Q: The target is protein N-lysine methyltransferase METTL21A-like isoform X1, from Branchiostoma.

Target sequence: MTAKDDKKSGTKDPWTSNLGKIGLQRYTVEEIAVRDVHLKIQAVHDLNIEEAHHILTGQRIWSAAKVLTLYLAEHPDVVDFAGSVLELGAGPGLPGLAAAQICRKAEKVVMSDNKDLVLKLLRKNIDKNFPKERARFQCAHLQWGDDVTSFRAKHGRFDVILGADLAYFRPDIPLLIETAKELLTEKPSAVFVLAYKDRTRKKTHNFEWEIYQAAKRCGLQWNEVDWRALPKWDEMVDPCDVKNLHLLLIKHRAT

Starting minibinder: MKEVIKLLEEALEAAKKRDMERLEEVHEKLMEELKKYPEYEQAMESLLITYVIADDALNYDDPELKREYVEKNMKIVIAVIEKALKVFRSQ

The predicted pose of the binder on its target:
Amino acid sequence: MTAKDDKKSGTKDPWTSNLGKIGLQRYTVEEIAVRDVHLKIQAVHDLNIEEAHHILTGQRIWSAAKVLTLYLAEHPDVVDFAGSVLELGAGPGLPGLAAAQICRKAEKVVMSDNKDLVLKLLRKNIDKNFPKERARFQCAHLQWGDDVTSFRAKHGRFDVILGADLAYFRPDIPLLIETAKELLTEKPSAVFVLAYKDRTRKKTHNFEWEIYQAAKRCGLQWNEVDWRALPKWDEMVDPCDVKNLHLLLIKHRAT
Amino acid sequence: MKEVIKLLEEALEAAKKRDMERLEEVHEKLMEELKKYPEYEQAMESLLITYVIADDALNYDDPELKREYVEKNMKIVIAVIEKALKVFRSQ
């Protein structure tokens, strides 16, 4: 099959400018090494003014993804039981690829995003880090709040779901939590590991409140991890980038 | 498009003043208003990432310790808002 669609209509799109295609930004490689996790991740690391006009949020590694990765590396027991792993809003895929190194027996690793350009970056990062194990991985389109019936029919449910810095607006949070609920296996150990920043300022209904309400409606409960107790976290993440960053283990409510 | 232009002007002023509380309020309304114009999806994405960059740059207790980092990133944020104003005003 030749290139599916090399050209976009509308060659005079004043926003996308002279680049011709979204995503002509130069990726650079960041090496992430902590405990038994060793990954080389392509992403946009140094953003300039020109690139800012064409970038998607999913082309960068954000601080929540690094904190989640550090947590998995320091506490592999949380996820190493998993036969199936899903990353929601995977971006460059750092946490999901880390989980795949930890869960060597996981035969199903699905890494999802809702932007085709991000899914292309994700495939490059999978191939770079797992060149002989590509059959373990699928990149999949998933939009939170959509009917997950076809996604679940194709991919099943997951023992571990990962999410890092996925929502920037309060209305997206119920959709995220509901999507995760529909895709967790029923095992008592099934867990949604969520790293997020609360980006709300002095509002009555912040992200924590939205997560609480959505989890309650879905029959989920959570524990917060004191991720600041993790050793050497400030070698991996700039201390200026972690204000209001939280890490949650979200599980089925015990009945 | 007049409401988008108004909100972009308010966002630009808030960004120049480094008024993150005001920028949050304006950005919320701006994203909702931009849903009416799906042909500007990349504009919406660029404005989203610059909001996230602004939040990260201004989200600590002492911005003076990171003065160059804050100045660099807020310059990017302002440039994207200014481009958006030019684009929407030309429509």
């Amino acid at each position: 099959m030749t290139a599916k669609d090399d050209k976009k209509s509308g060659t005079k799109d004043p926003w996308t400018s002279n680049l011709g295609k979204i995503g002509l930004q130069r990726y650079t490689v960041e090496e992430i090494a902590v405990r038994d996790v060793h990954l080389k991740i392509q992403a946009v690391h140094d953003l300039n003014i020109e690139e800012a006009h064409h970038i998607l949020t999913g082309q960068r590694i954000w601080s929540a993804a690094k904190v989640l990765t550090l947590y998995l590396a320091e506490h592999p027991d949380v996820v190493d039981f998993a036969g199936s792993v899903l990353e929601l809003g995977a971006g460059p895929g750092l946490p999901g690829l880390a989980a795949a190194q930890i869960c060597r027996k996981a035969e199903k690793v699905v890494m999802s995003d809702n932007k085709d350009l991000v899914l292309k970056l994700l495939r490059k990062n999978i191939d770079k880090n797992f060149p002989k194990e590509r059959a373990r991985f699928q990149c999949a389109h998933l939009q939170w709040g959509d009917d997950v019936t076809s996604f679940r029919a194709k991919h099943g449910r997951f023992d571990v779901i990962l999410g890092a810095d996925l929502a920037y607006f309060r209305p997206d949070i119920p959709l995220l939590i509901e999507t995760a609920k529909e895709l967790l296996t029923e095992k008592p150990s099934a867990v949604f590991v969520l790293a997020y920043k609360d980006r709300t300022r002095k509002k009555t209904h912040n992200f924590e409140w939205e997560i609480y309400q959505a989890a309650k409606r879905c029959g989920l409960q959570w524990n917060e991890v004191d991720w600041r107790a993790l050793p050497k976290w400030d070698e991996m993440v700039d201390p200026c980038d972690v204000k209001n960053l939280h890490l949650l283990l979200i599980k089925h409510r015990a009945t | 498009m007049k409401e988008v232009i108004k909100l972009l002007e308010e966002a630009l002023e808030a960004a120049k003043k480094r008024d993150m509380e005001r920028l949050e309020e304006v950005h919320e309304k701006l994203m909702e208003e931009l849903k009416k114009y799906p042909e500007y999806e990349q504009a919406m994405e660029s404005l989203l990432i610059t909001y996230v960059i602004a939040d990260d740059a201004l989200n600590y207790d002492d911005p003076e310790l990171k003065r160059e980092y804050v100045e660099k990133n807020m310059k990017i944020v302002i440039a994207v808002i200014e481009k958006a104003l030019k684009v929407f005003r030309s429509q």

A: Every structure and effect here is computed rather than measured, with outcomes drawn from comparing predicted interfaces.

Q: Does N59D+E68K in the binder affect how it binds the target?

A: It seems to: predicted binding improves, and this mutant becomes the working design. On helix 3, N59 only rests against target K243. D59 adds salt bridges to target K197 and R201, a hydrogen bond to N244 and packing against C240. Position 68, on helix 4, has no steady target contact either way. An acid meeting a basic patch is the likely explanation, though neither substitution is tested alone.

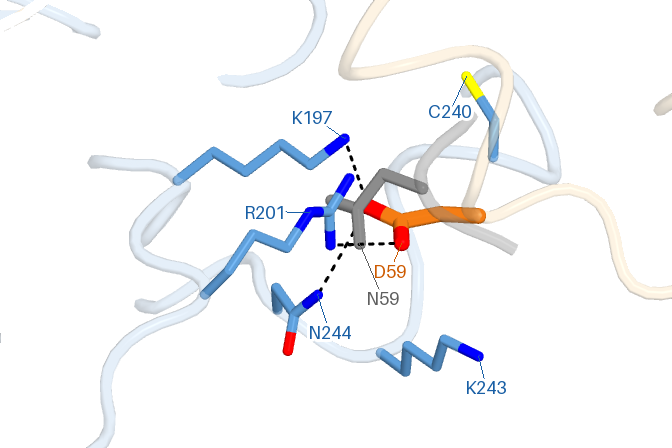
N59D, with the old side chain gray, the new one orange, and target K197, R201, C240, K243 and N244 blue. The close-ups each come from a single predicted structure, whose polar contacts are dashed; only those that persist from model to model count as bonds in the text.

Q: How should M31Q+I53R rank against the working design?

A: Level with it in predicted binding, so it is not adopted. On helix 2, Q31 lies against target F169 as methionine does. On helix 3, R53 keeps isoleucine's contacts with target L47, R60 and W62. Its long carbon stem may pack well enough to offset the like charge of R60.

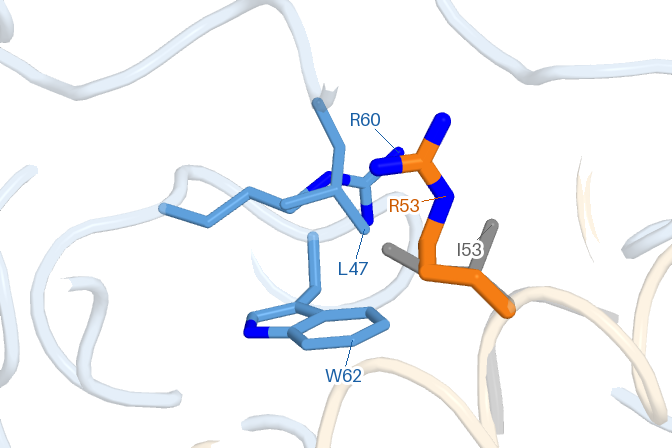
I53R beside target L47, R60 and W62.

Q: Suppose I49G+D59Q were present. Would this be a poorer binder?

A: Yes, a far poorer one in the predictions. Binder I49, on helix 3, nestles against target I55, T57 and W62, whereas glycine only grazes T57 and may loosen the helix. Q59 gives up the salt bridges to target K197 and R201. Either loss could matter.

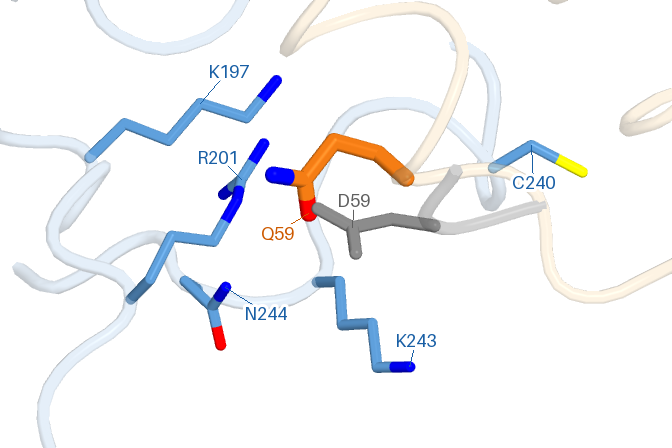
D59Q with target K197, R201 and K243.

Q: What does Y40W+V80N do to binding?

A: It greatly weakens predicted binding, and the binder shifts position. Loop residue Y40 touches target P14, while W40 finds no lasting partner. On helix 4, V80 meets target W15, but N80 merely brushes target A52. A polar amide may be ill suited beside that tryptophan.

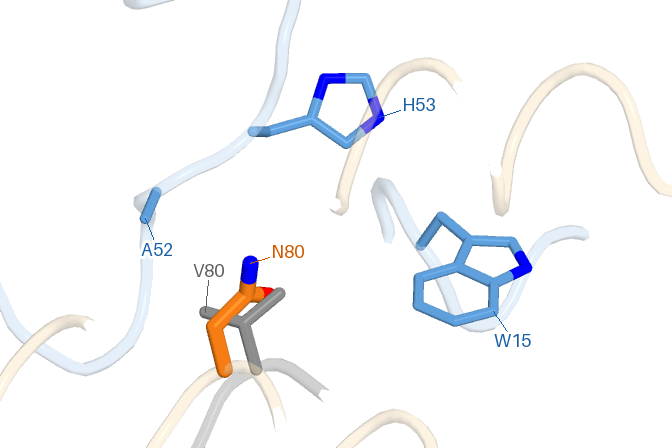
V80N near target W15, A52 and H53.

Q: Can you tell me whether Q42F+K83R damages the interface?

A: No, binding is expected to hold, and the working design stays. On helix 3, F42 trades glutamine's contacts with target W15 and H54, and its hydrogen bond to the I55 backbone, for packing against I22 and L56. On helix 4, R83 keeps target W15 and H53 and reaches L19. The gains may balance the losses.

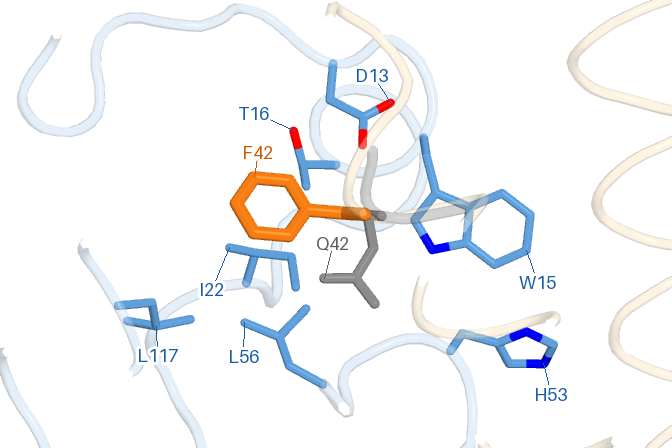
Q42F among target W15, T16, I22 and L56.

Q: Does the A43K+D55P mutant still hold onto the target as well as before?

A: No, it is predicted to hold on far less well, and it cannot be placed reliably. In the working design, A43 sits against target W15, and D55 binds target R201 through a salt bridge and a backbone hydrogen bond. Lysine might crowd the tryptophan and proline might distort helix 3, but there are no trustworthy new contacts to check.

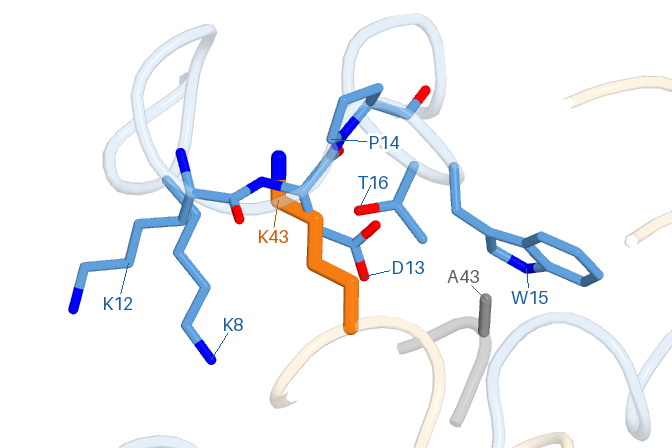
A43K laid onto the earlier design's pose, near target P14, W15 and T16.

Q: Tell me whether Q42H+D56N affects binding.

A: It seems to: modelled binding weakens. H42 stays against target W15 but hydrogen-bonds to target H54 instead of the I55 backbone. Further along helix 3, D56 forms salt bridges with target K197 and R199, which N56 reduces to hydrogen bonds. That basic pair may want a full charge, even with the target's acidic D241 nearby.

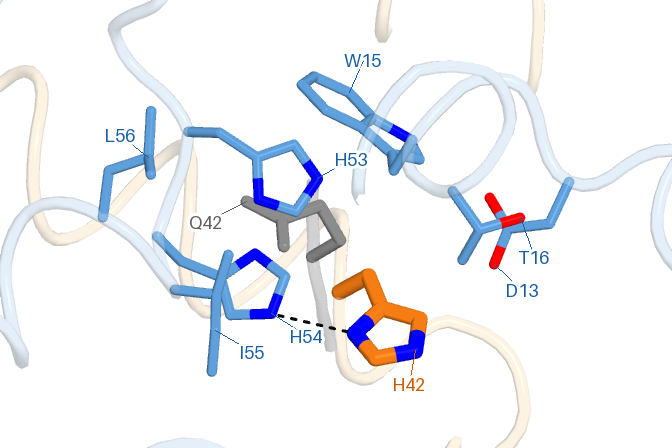
Q42H alongside target W15, T16, H54 and I55.

Q: Where does E28Q+A79L rank against the working design?

A: About level in the predictions, so nothing is carried forward. On helix 2, Q28 loses the salt bridge to target R170 and hardly reaches F169. On helix 4, L79 meets target I49 more fully than alanine does, but binder I76 loses its contact there, so the packing may simply be redistributed.

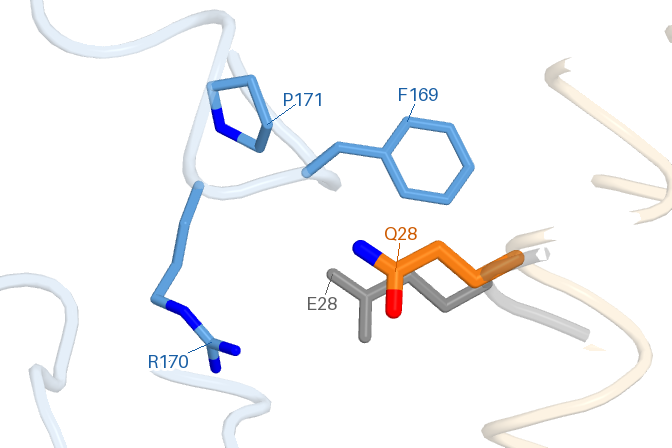
E28Q next to target F169, R170 and P171.

Q: With D56Q+V80Y present, would the binder be poorer?

A: Yes, much poorer by prediction. Q56 leans on target C240 without the salt bridges to K197 and R199. Y80, though larger than valine, only skims target W15 and I55. Lost charge and an ill-fitting ring are both plausible causes.

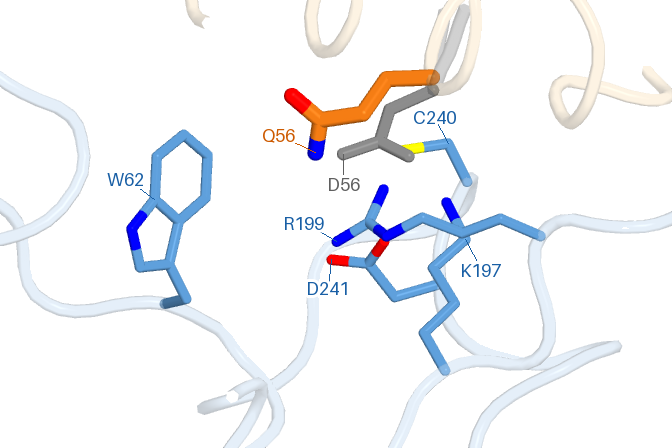
D56Q with target K197, R199, C240 and D241.

Q: What does E24P+I53Y do to binding?

A: Nothing notable; computed binding holds steady, and the working design is unchanged. On helix 2, P24 still touches target R201 but loses glutamate's hydrogen bond to that backbone and its contact with T200. Y53 retains target L47, R60 and W62 and adds a hydrogen bond to R60, perhaps compensating.

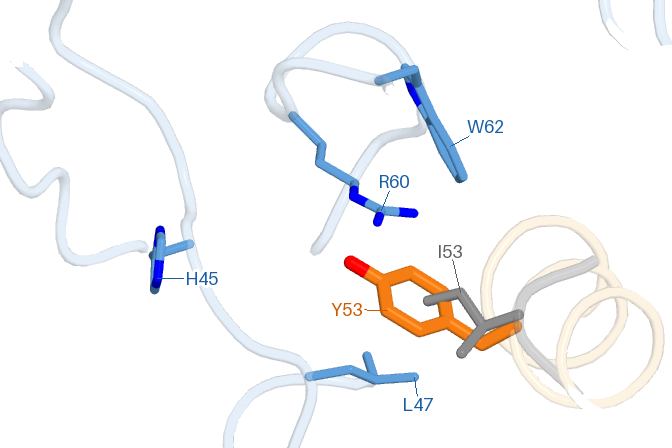
I53Y beside target L47, R60 and W62.

Q: Would I53W+Y60F damage the interface?

A: Yes, predicted binding suffers badly, and no dependable arrangement of the complex emerges. Tryptophan may be too bulky where I53 meets target L47, R60 and W62, although arginine and tyrosine fit. Loop residue Y60 lies along target D238, P239 and C240, and phenylalanine lacks the hydroxyl that presumably makes its hydrogen bond to D238. Which matters more is unresolved.

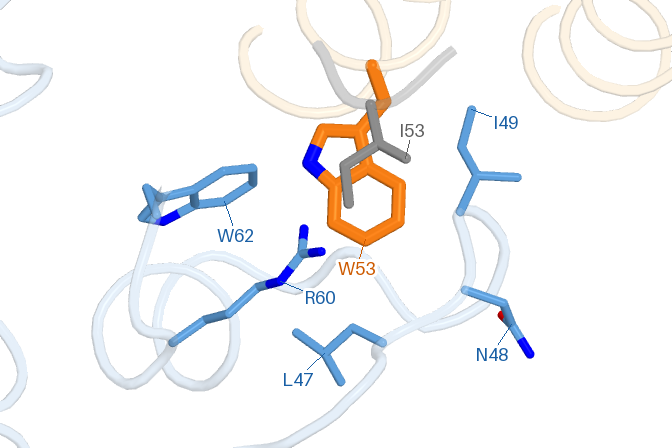
I53W near target L47, R60 and W62.

Q: Does the S46M+I76F mutant hold on as well as the working design?

A: Yes, just as well in the predictions, without replacing it. On helix 3, S46 hydrogen-bonds to the backbone of target A52 and H53, while M46 instead packs against W15, H53, H54 and I55. On helix 4, F76 exchanges target N48 and I49 for L47, A52 and I55. Binder V80 loses target W15, but the added hydrophobic surface may make up the difference.

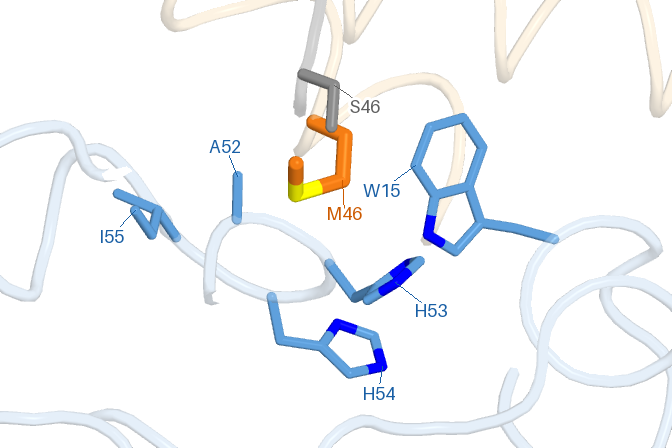
S46M among target W15, A52, H53, H54 and I55.

Q: Does E41W+D56N affect binding?

A: It appears to: predicted binding weakens sharply. Early in helix 3, E41 forms a salt bridge with target K115, whereas W41 makes only glancing contact with target D6 and H54. N56 again swaps salt bridges for hydrogen bonds, and binder Q42 loses its hold on target W15 and I55. Disturbing both ends of the helix may explain the size of the drop.

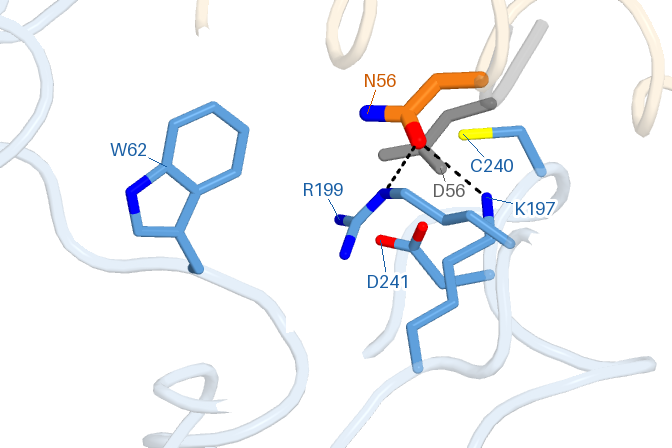
D56N with target K197, R199 and D241.

Q: How does E41F+K83R rank against the working design?

A: Level in modelled binding, so neither substitution is kept. F41 packs against target L56 and K115, and R83 again adds target L19. Binder positions 41 and 45 both lose their salt bridges to K115, suggesting that packing can stand in for charge here.

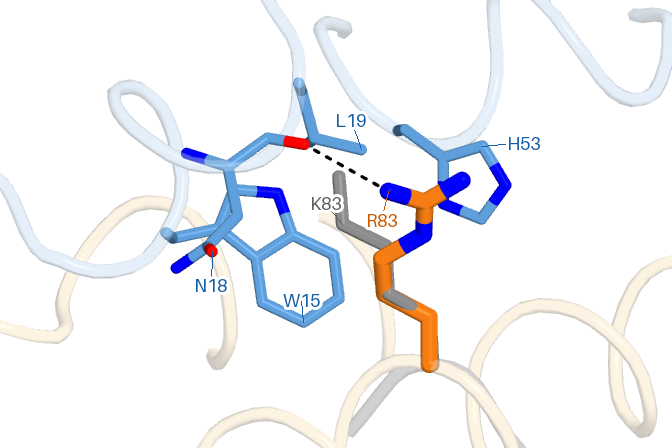
K83R next to target W15, L19 and H53.

Q: Suppose I49V+D55N were present. Would this be a poorer binder?

A: No, a better one by prediction, and it becomes the working design. V49 keeps isoleucine's contacts with target I55, T57 and W62, which glycine does not. N55 replaces the salt bridge to target R201 with a hydrogen bond, keeps its backbone bond to that residue, and gains one to the backbone of target R199. A closer polar fit may help, but it cannot be separated from valine's effect.

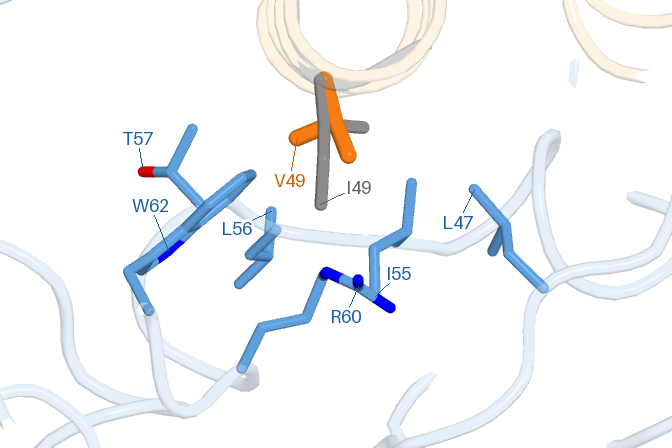
I49V beside target I55, T57 and W62.

Q: Which design is best overall?

A: The one carrying I49V+D55N+N59D+E68K. It is predicted to bind far better than the start, with a confidently modelled interface.

Final sequence: MKEVIKLLEEALEAAKKRDMERLEEVHEKLMEELKKYPEYEQAMESLLVTYVIANDALDYDDPELKRKYVEKNMKIVIAVIEKALKVFRSQ

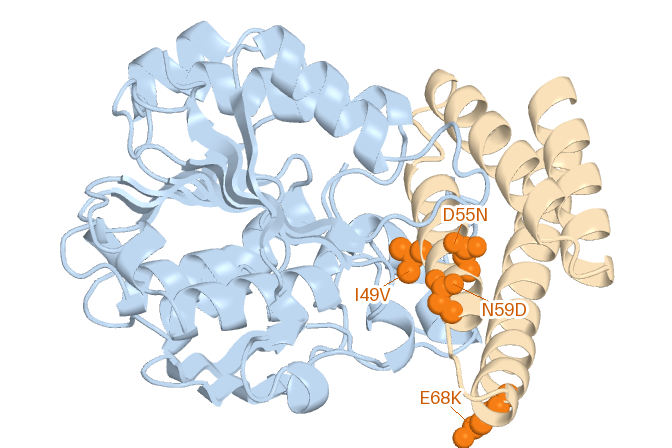
The final complex, with the target pale blue, the binder pale orange and side chains that differ from the start as orange spheres.

Q: What does this target want from a binder?

A: The predictions favor an interface carried by helix 3, although paired substitutions make each position's preference an inference. Its hydrophobic middle, L48, V49, V52 and I53, covers target I55, T57, W62, Y168 and F169, while polar Q42, E45 and S46 hydrogen-bond to the target backbone. Acids at binder 56 and 59 suit target K197, R199 and R201, with a neutral amide serving at 55. Binder A43, V80 and K83 gather around target W15, and binder Y60 hydrogen-bonds to target D238.

Binder positions 24, 28, 31, 46, 76, 79 and 83 appear to tolerate some change. The predictions argue against removing the acids at 56 or 59, putting glycine at 49 or proline at 55, or making 80 polar or bulky. Lysine at 43, phenylalanine at 60 and tryptophan at 40, 41 or 53 also deserve caution, since each appears only in a mutant with much weaker predicted binding.